Designing a minibinder against a STAS-like domain: sixteen steps along a strand and a helix

Near the front of this target's chain, a phenylalanine sits in a short strand between two basic residues on one side and a proline on the other. It is the most distinctive feature of the site: a large aromatic side chain close to positive charge. The target is a STAS-like domain-containing protein from Burkholderiaceae, and the sequence here may be one domain of a longer protein.

Target sequence: MKRLVFAPEYTDLASRRLAADLRVDVAKALVDGHFVSIDLRRVESVSESYADELFGILAIGLGLEEFVKRVAILHANGHVLRVIAQALKDRLEEGDAVAARSQIQSLVAAKHASNRRLAHC

Starting binder, a 66-residue minibinder: QEAEELAAKAKKRGIRVREVDDPPPNEEAKRMNLEFMAILYYVFPSSGGSRKIAREFRRLFEKLLQ

Co-folded model of the target and the binder:
């Protein structure tokens, strides 16, 4: 079991395609049983799309517990950390919202058949 | 070796890859994960339908603080 440290050499991470390429490499390392660190010391900015593609999708795929245990973010500045955190939150909440919406739609259909108080909630 | 292949492929894309044997979380990685989880937990707490996610973040955050 090893830890692989991935260190992007760009100061501005903006390409969703490059983020996806890195995510594939990171996912491979994780499947092989490794821990992963992503060293962002050279990075001054990260776009929302890059952060979502690399971290958001990875976190959903692993589940939050495995993501936190096996993926470390190193040397990120405060701005970059906030962009990454927002991307994770948005992606995780989107998954919950989809599941909740399906349940809510079924409930609302049943309520409309039998209850008129919905408009006052 | 797969790590060498990964490093060579990633380097073409501007990503340096380095291996570390015996991978305990080091203190810096642990601190950065705690800071990151604190941002997720305390800065963005109210998104409406995400109580399960908020509970999971709280559980993980408390576990990491141990």
């Amino acid at each position: 079991m090893k830890r692989l440290v991935f260190a992007p050499e760009y100061t501005d991470l903006a390409s969703r395609r490059l983020a996806a390429d890195l995510r594939v490499d990171v996912a491979k390392a994780l499947v092989d049983g490794h821990f992963v660190s992503i060293d962002l010391r050279r990075v001054e900015s990260v776009s929302e799309s890059y952060a979502d593609e690399l971290f958001g999708i990875l976190a959903i795929g692993l589940g939050l517990e495995e993501f936190v245990k096996r993926v470390a973010i190193l040397h990120a500045n405060g701005h970059v950390l906030r962009v990454i955190a927002q991307a994770l939150k948005d992606r995780l909440e989107e998954g919950d919202a989809v599941a909740a919406r399906s349940q809510i739609q079924s409930l609302v259909a049943a309520k409309h058949a039998s209850n008129r108080r919905l408009a006052h909630c | 070796q797969e790590a060498e292949e990964l490093a060579a492929k990633a380097k073409k894309r501007g990503i340096r890859v380095r291996e570390v044997d015996d991978p305990p979380p080091n203190e810096e990685a642990k601190r950065m994960n705690l800071e990151f989880m604190a941002i997720l937990y305390y800065v963005f707490p109210s998104s409406g339908g995400s109580r399960k996610i908020a509970r999971e973040f709280r559980r993980l955050f408390e576990k990491l603080l141990q």

That phenylalanine is F6, with K2 and R3 before it and P8 after it. The site also takes in a helix that mixes greasy residues (L81, I84, A85, L88) with charged ones (K89, E93, D96), plus two acidic residues, D25 and D32, on another helix. Every structure and every outcome below comes from computation; nothing has been tested at the bench. The starting binder has no pose the model is sure of, so the early steps can be described by their chemistry but not by their contacts. Each step is compared with the working design, the best version so far.

1. What would you expect R18H + E56D to do to the strength of binding, if anything? Probably nothing: the prediction puts it level with the working design, which stays as it was. Position 18 is in the binder's strand, where a long, positively charged arginine becomes a smaller histidine ring. Position 56 is in its third helix, where aspartate keeps glutamate's negative charge on a shorter side chain. Without a reliable pose, no contact can account for the result.

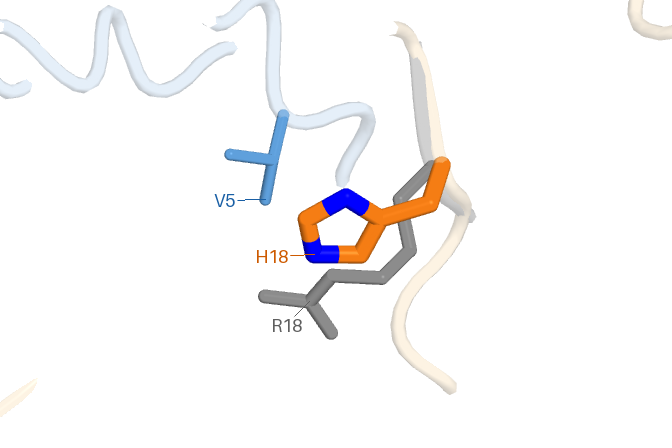
Close-up of R18H near the target's V5, with the old side chain in gray, the new one in orange and the target in blue. Here and below, any dashes link polar atoms that lie close in one sampled model; only those that persist from model to model count as bonds in the text.

2. Does K9E + D21E + F44K leave the target bound more firmly than the working design does? No, just as firmly, by prediction, so the working design is kept. K9E reverses a charge in the first helix, D21E lengthens an acid in the strand, and F44K replaces an aromatic ring with a flexible, charged chain in the loop after the second helix. Two of these are drastic changes, yet no dependable contacts exist before or after to show why they make no difference.

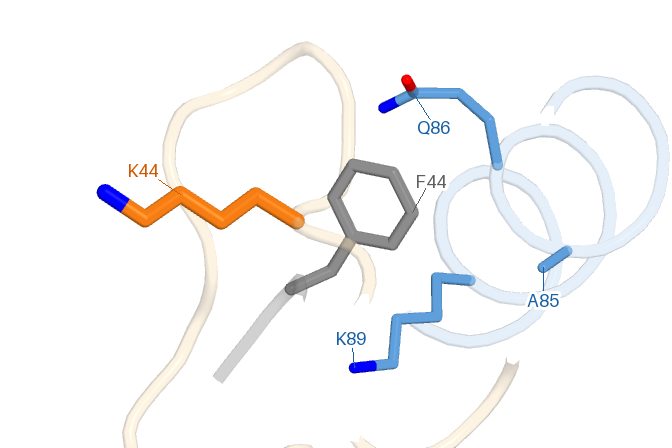
Close-up of F44K, with the target's A85, Q86 and K89 drawn.

3. Compare the L6F + K9R variant with the working design: which is predicted to bind more tightly? Neither; they look equivalent, and the working design carries on unchanged. Both positions are in the first helix. L6F trades one greasy side chain for a bulkier aromatic one, and K9R keeps the positive charge. The conservative chemistry may be why little changes, though the pose is too uncertain to check.

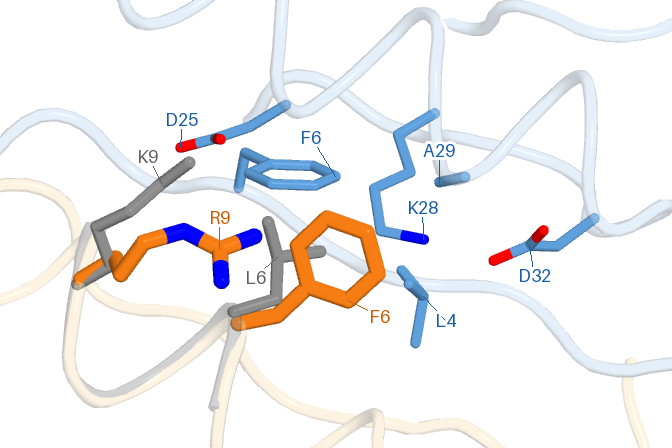
Close-up of L6F and K9R, with the target's L4, F6, D25, K28, A29 and D32 drawn.

4. Is I15M + E28L + S47K likely to make the binder stickier toward the target? No, it is likely less sticky, and the working design stays. I15M puts a longer, floppier side chain in the strand, E28L removes a negative charge from the second helix, and S47K adds a positive one in the loop. Any of the three could be responsible, and with no trustworthy contacts the blame can't be assigned.

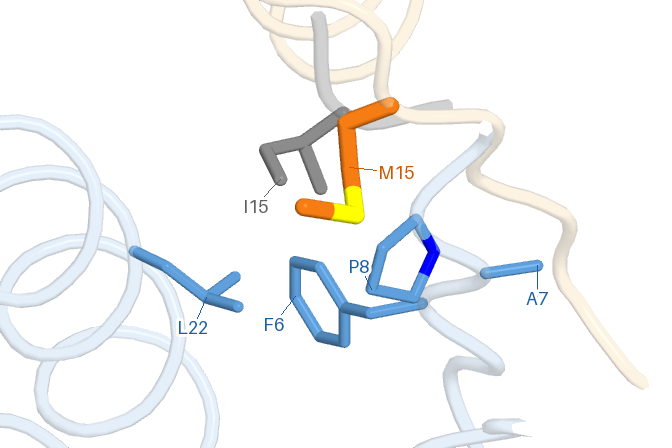
Close-up of I15M, with the target's F6, A7, P8 and L22 drawn.

5. Does the L6F + F36Y + L40R variant still hold onto the target as well as before? It is predicted to hold on less well, so it is set aside. L6F has already appeared, in the first helix, without visible effect alongside K9R. The other two are in the second helix: F36Y adds a polar hydroxyl to an aromatic ring, and L40R replaces a greasy side chain with a charged one. Added polarity could hurt if these residues face a greasy surface, but no confident pose is available here to confirm that.

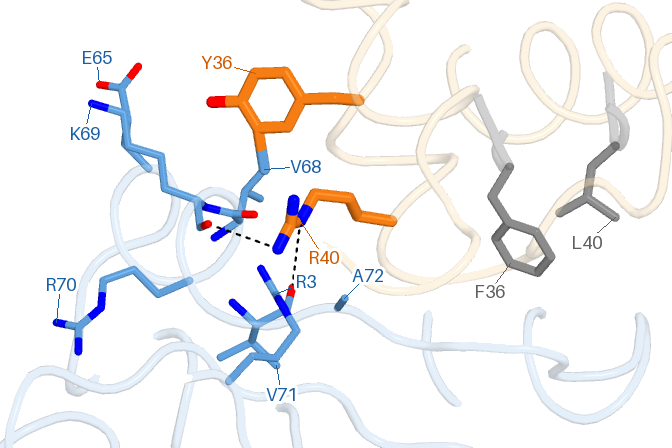
Close-up of F36Y and L40R, the old binder laid onto the new pose, with the target's R3, E65, V68, K69, R70, V71 and A72 drawn.

6. Is the A10H + A29H + S47Y variant worth synthesizing if the goal is tighter binding? Probably not; predicted binding looks unchanged, and the working design remains. Two small alanines, one in the first helix and one in the second, become histidines, and a loop serine becomes a tyrosine. All three add bulk and a ring, but there is no reliable contact to show that any ring finds a partner.

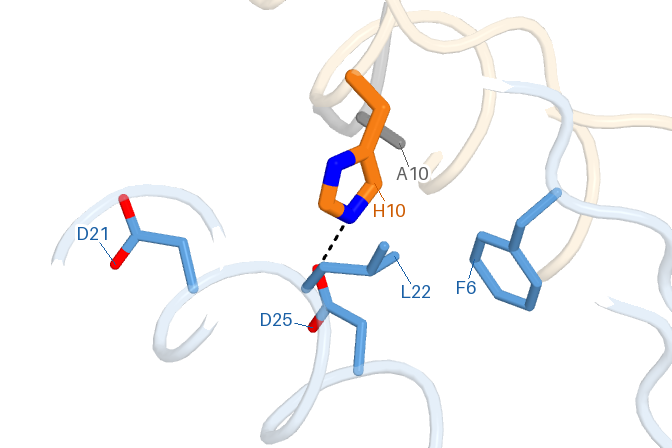
Close-up of A10H, with the target's F6, D21, L22 and D25 drawn.

7. What would you expect R18E + F57I to do to the strength of binding? Probably strengthen it: the variant is predicted to be better and becomes the working design. It also brings contacts that can be read. In the binder's strand, E18 pairs backbone to backbone with the target's V5, and in the third helix I57 packs against the target's L64. An acid at 18 may suit a strand that carries K2 and R3, but the contact seen there is made by backbone, so the side chain's role is unproven. The two substitutions came together and share the credit.

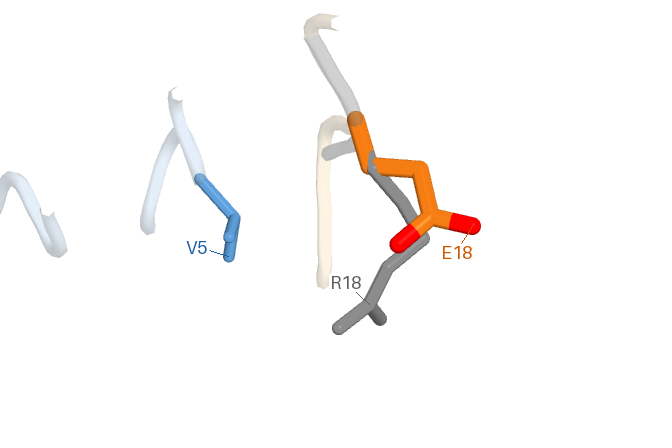
Close-up of R18E, with the target's V5 drawn.

8. Does E2D + D22E + F36H leave the target bound more firmly than the working design does? No, less firmly, by prediction, and the working design stands. Before the change, F36 in the second helix nestles among the target's I73, L81, I84, A85 and L88. E2, in the first helix, lies near the like-charged D32, and D22, in a loop, only just reaches R3. Afterward none of the three has a dependable placement. A more polar histidine probably suits that greasy pocket poorly, though the other two changes may contribute.

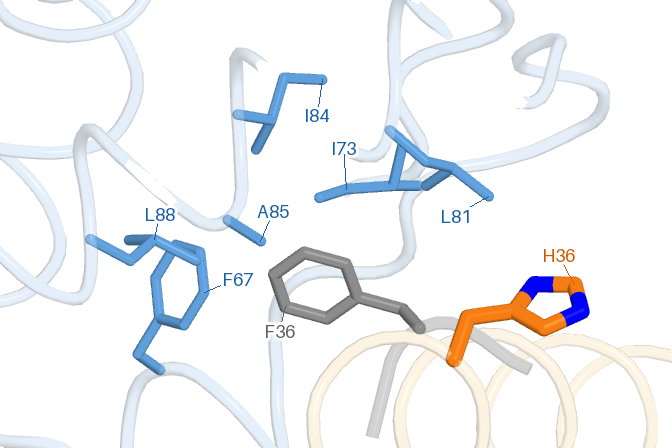
Close-up of F36H, with the target's F67, I73, L81, I84, A85 and L88 drawn.

9. Compare the E19D + V43E + K63N variant with the working design: which is predicted to bind more tightly? Neither, so the working design is kept. In the strand, D19 still packs on the target's L4 and now forms a salt bridge with K2. In the second helix, V43 had packed on K89, while E43 pairs with R82 instead. In the third helix, N63 loses the salt bridge that K63 made with E65. Packing by the binder's F44, I57 and L64 on the target's L92, L64 and V68 also disappears. The new charge pairs are probably offset by these losses.

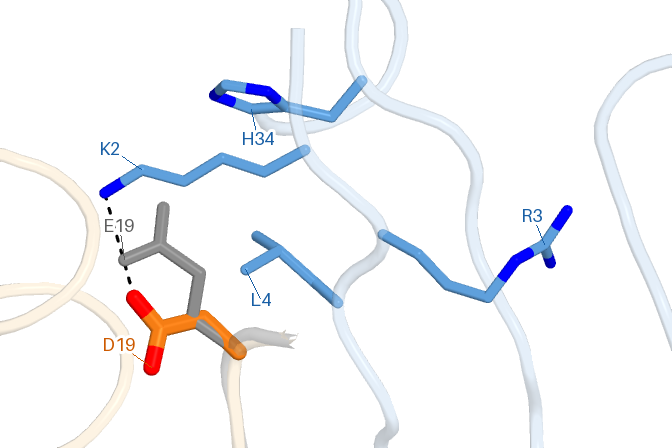
Close-up of E19D, with the target's K2, R3, L4 and H34 drawn.

10. Is I15V + V20T + E35R likely to make the binder stickier? No, its predicted stickiness is likely unchanged, and the working design stays. In the strand, V15 packs on F6, P8 and L22 just as I15 did, and T20 keeps the backbone pairing with R3. In the second helix, E35 had packed on L81, but R35 finds no lasting contact. R13 also loses a backbone hydrogen bond to Y10. The two strand substitutions are close in size to what they replace, which may be why their contacts survive.

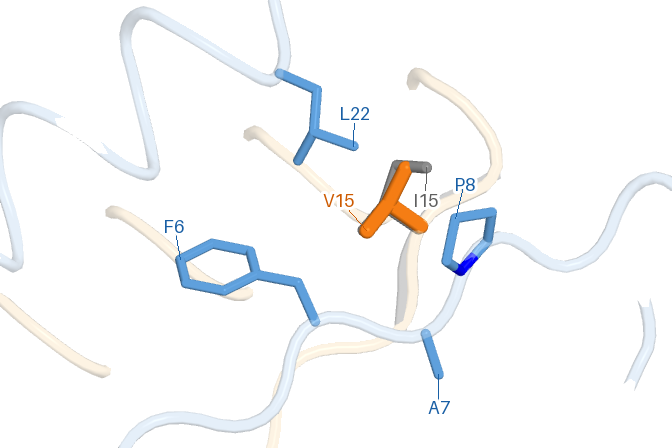
Close-up of I15V, with the target's F6, A7, P8 and L22 drawn.

11. Does the K9H + E56L variant still hold onto the target as well as before? Yes, just as well, by prediction, but no better, so it isn't carried forward. In the first helix, K9 had no settled partner, while H9 hydrogen-bonds to and packs against the target's D25. In the third helix, E56 had grazed L64 and E65, and L56 packs on L64. The binder's L6 also gains packing on the target's A29. Against that, R13 loses its salt bridge with D25, so one partner for that acid may simply have replaced another.

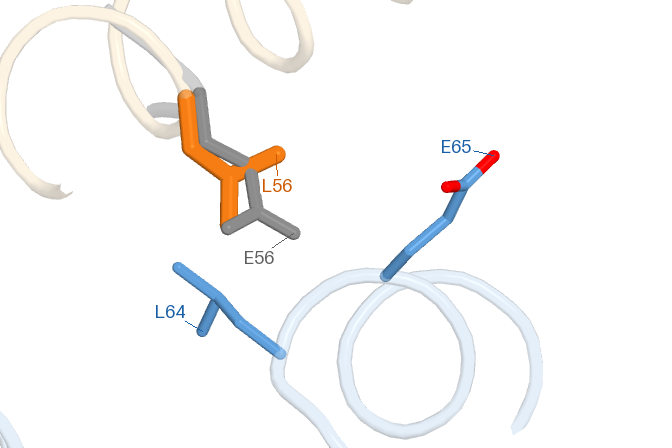
Close-up of E56L, with the target's L64 and E65 drawn.

12. Is R13S + I15V + F44Y worth synthesizing for tighter binding? Probably not; predicted binding looks unchanged, and the working design remains. R13, in the first helix, had a salt bridge with D25, packing on D21 and a backbone hydrogen bond to Y10; the short S13 makes only glancing contact. V15 again keeps its neighbors F6, P8 and L22. In the loop, F44 had packed on K89, L92 and E93, and Y44 keeps only K89. K52 gains a salt bridge with D96, while S50 loses a hydrogen bond to E93. On balance the contacts look poorer, and they don't explain why the prediction holds level.

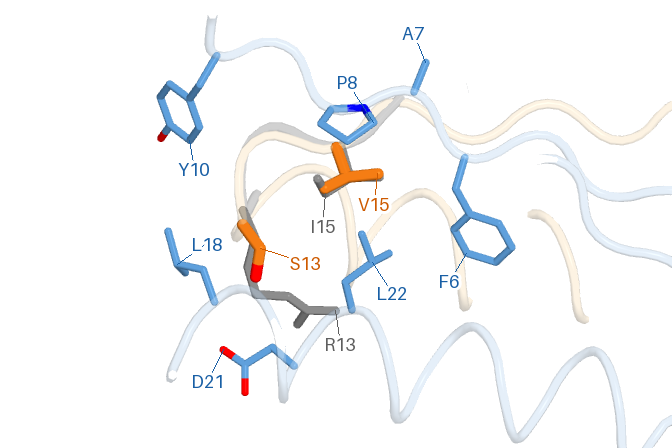
Close-up of I15V and R13S, with the target's F6, A7, P8, Y10, L18, D21 and L22 drawn.

13. What would you expect K9H + M32E + E35R to do to the strength of binding? Probably strengthen it: the variant is predicted to be better and becomes the working design. H9 again meets D25, and R13 again gives up its salt bridge there. In the second helix, E32 still packs on L74, as M32 did. R35 keeps E35's packing on L81 and adds a hydrogen bond from its side chain to the backbone of A76. Arginine's length and polarity plausibly help it do both. K9H and E35R each sat in earlier variants that drew level, so the gain can't be pinned on one substitution.

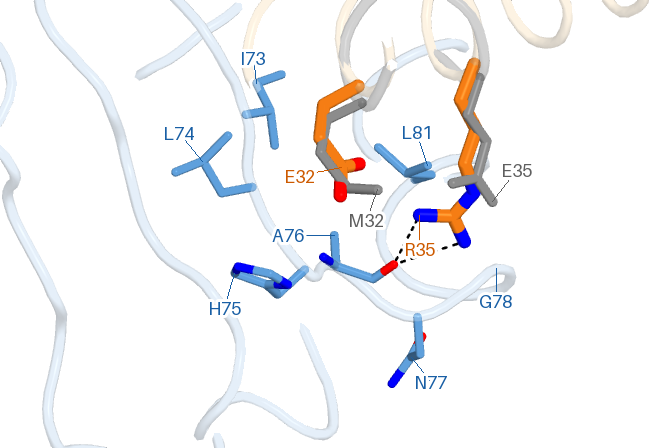
Close-up of M32E and E35R, with the target's I73, L74, H75, A76, N77, G78 and L81 drawn.

14. Does I15V + V17L + A29I leave the target bound more firmly than the working design does? No, just as firmly, by prediction, so the working design is unchanged. V15 keeps its contacts once more. L17, also in the strand, reaches L4 as well as F6, and I29, in the second helix, packs on R3, which A29 had only grazed. Meanwhile the binder's L6 loses its packing on the target's A29, and V20 loses its packing on R3. Larger greasy side chains probably gain contact in one place while disturbing it in another.

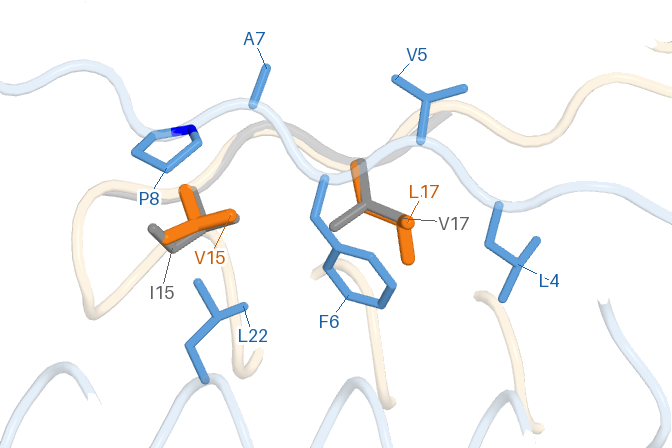
Close-up of I15V and V17L, with the target's L4, V5, F6, A7, P8 and L22 drawn.

15. Compare the M37L + S46E + K52R variant with the working design: which is predicted to bind more tightly? The variant, and it becomes the working design. In the second helix, L37 packs on V68 just as M37 did. E46, in the loop, touches nothing steadily, and neither did S46. In the third helix, K52 had hardly met D96, while R52 forms a salt bridge with it. E32 also gains a side-chain hydrogen bond to the backbone of H75. Opposite charges at 52 and D96 are a plausible part of the gain, but the three changes were not separated.

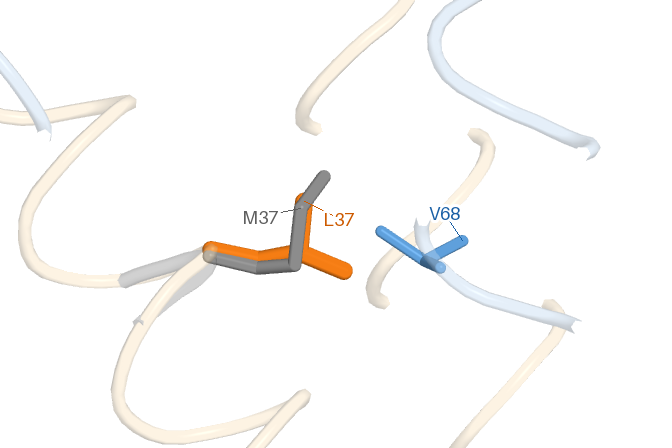
Close-up of M37L, with the target's V68 drawn.

16. Is I15V + V20T + D22E likely to make the binder stickier? Yes, likely stickier, and the variant becomes the working design. V15 and T20 keep the contacts of the residues they replace. In the loop, D22 already had a salt bridge with R3 and a backbone pairing with M1. E22 keeps both and also packs on M1, K2 and F35, perhaps because its side chain is longer. D22E was in a losing variant at step 8, alongside F36H and E2D, so its value may depend on its companions, and this step doesn't isolate it.

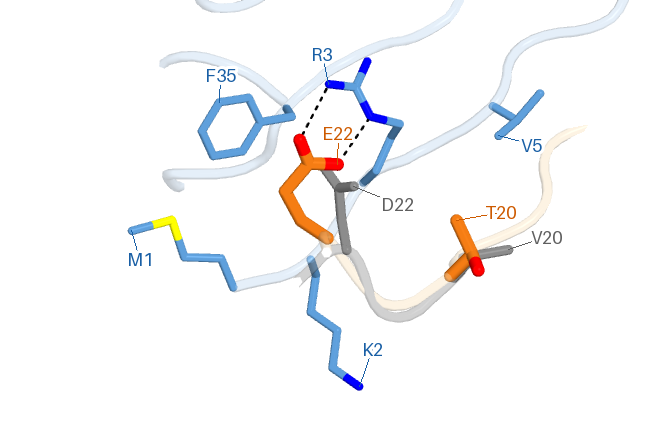
Close-up of D22E and V20T, with the target's M1, K2, R3, V5 and F35 drawn.

The last variant is the best of the run. It is predicted to be far better than the starting binder, with a confident modelled interface.

Final binder: QEAEELAAHAKKRGVRVEETDEPPPNEEAKRENLRFLAILYYVFPESGGSRRIAREIRRLFEKLLQ

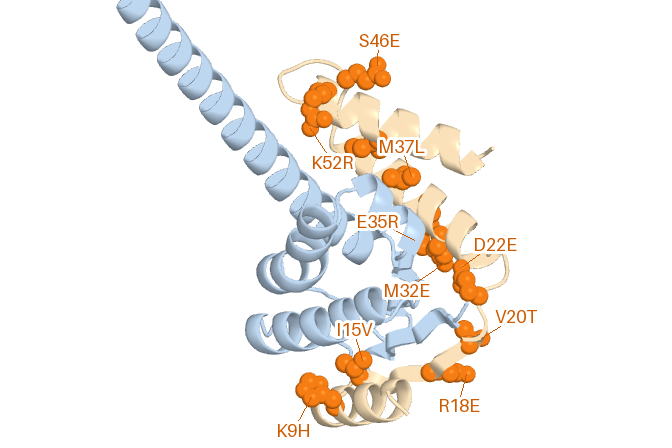
The whole final complex, target in pale blue and binder in pale orange, with the side chains that differ from the start shown as orange spheres.

What does this target want from a binder? The predictions favor a strand laid along the target's own, with positions 18 and 20 pairing through backbone with V5 and R3. Position 15 wants a compact greasy side chain against F6, P8 and L22. Isoleucine and valine both keep those contacts, while methionine appeared only in a losing variant. Position 22 suits an acid facing R3, and glutamate makes the wider contact in the final model.

On the second helix, position 36 wants a large greasy ring among I73, L81, I84, A85 and L88, and position 40 a greasy side chain near L64, A85 and L88. Tyrosine or histidine at 36 and arginine at 40 appeared only in losing variants, always with other changes, so polarity there is best avoided but not proven harmful. Position 35 suits a long arginine that can reach the backbone of A76 while packing on L81.

Near the target's acids, the predictions favor positive or hydrogen-bonding side chains: histidine at 9 for D25, arginine at 52 for D96, and basic residues at 59 and 63 for E65. Two weak spots remain, E2 near D32 and E56 near E65, where like charges face each other. Shortening either to aspartate keeps the clash of charge and brought no gain, and leucine at 56 only drew level. A neutral or basic residue at position 2 is untested here and would be a reasonable next question.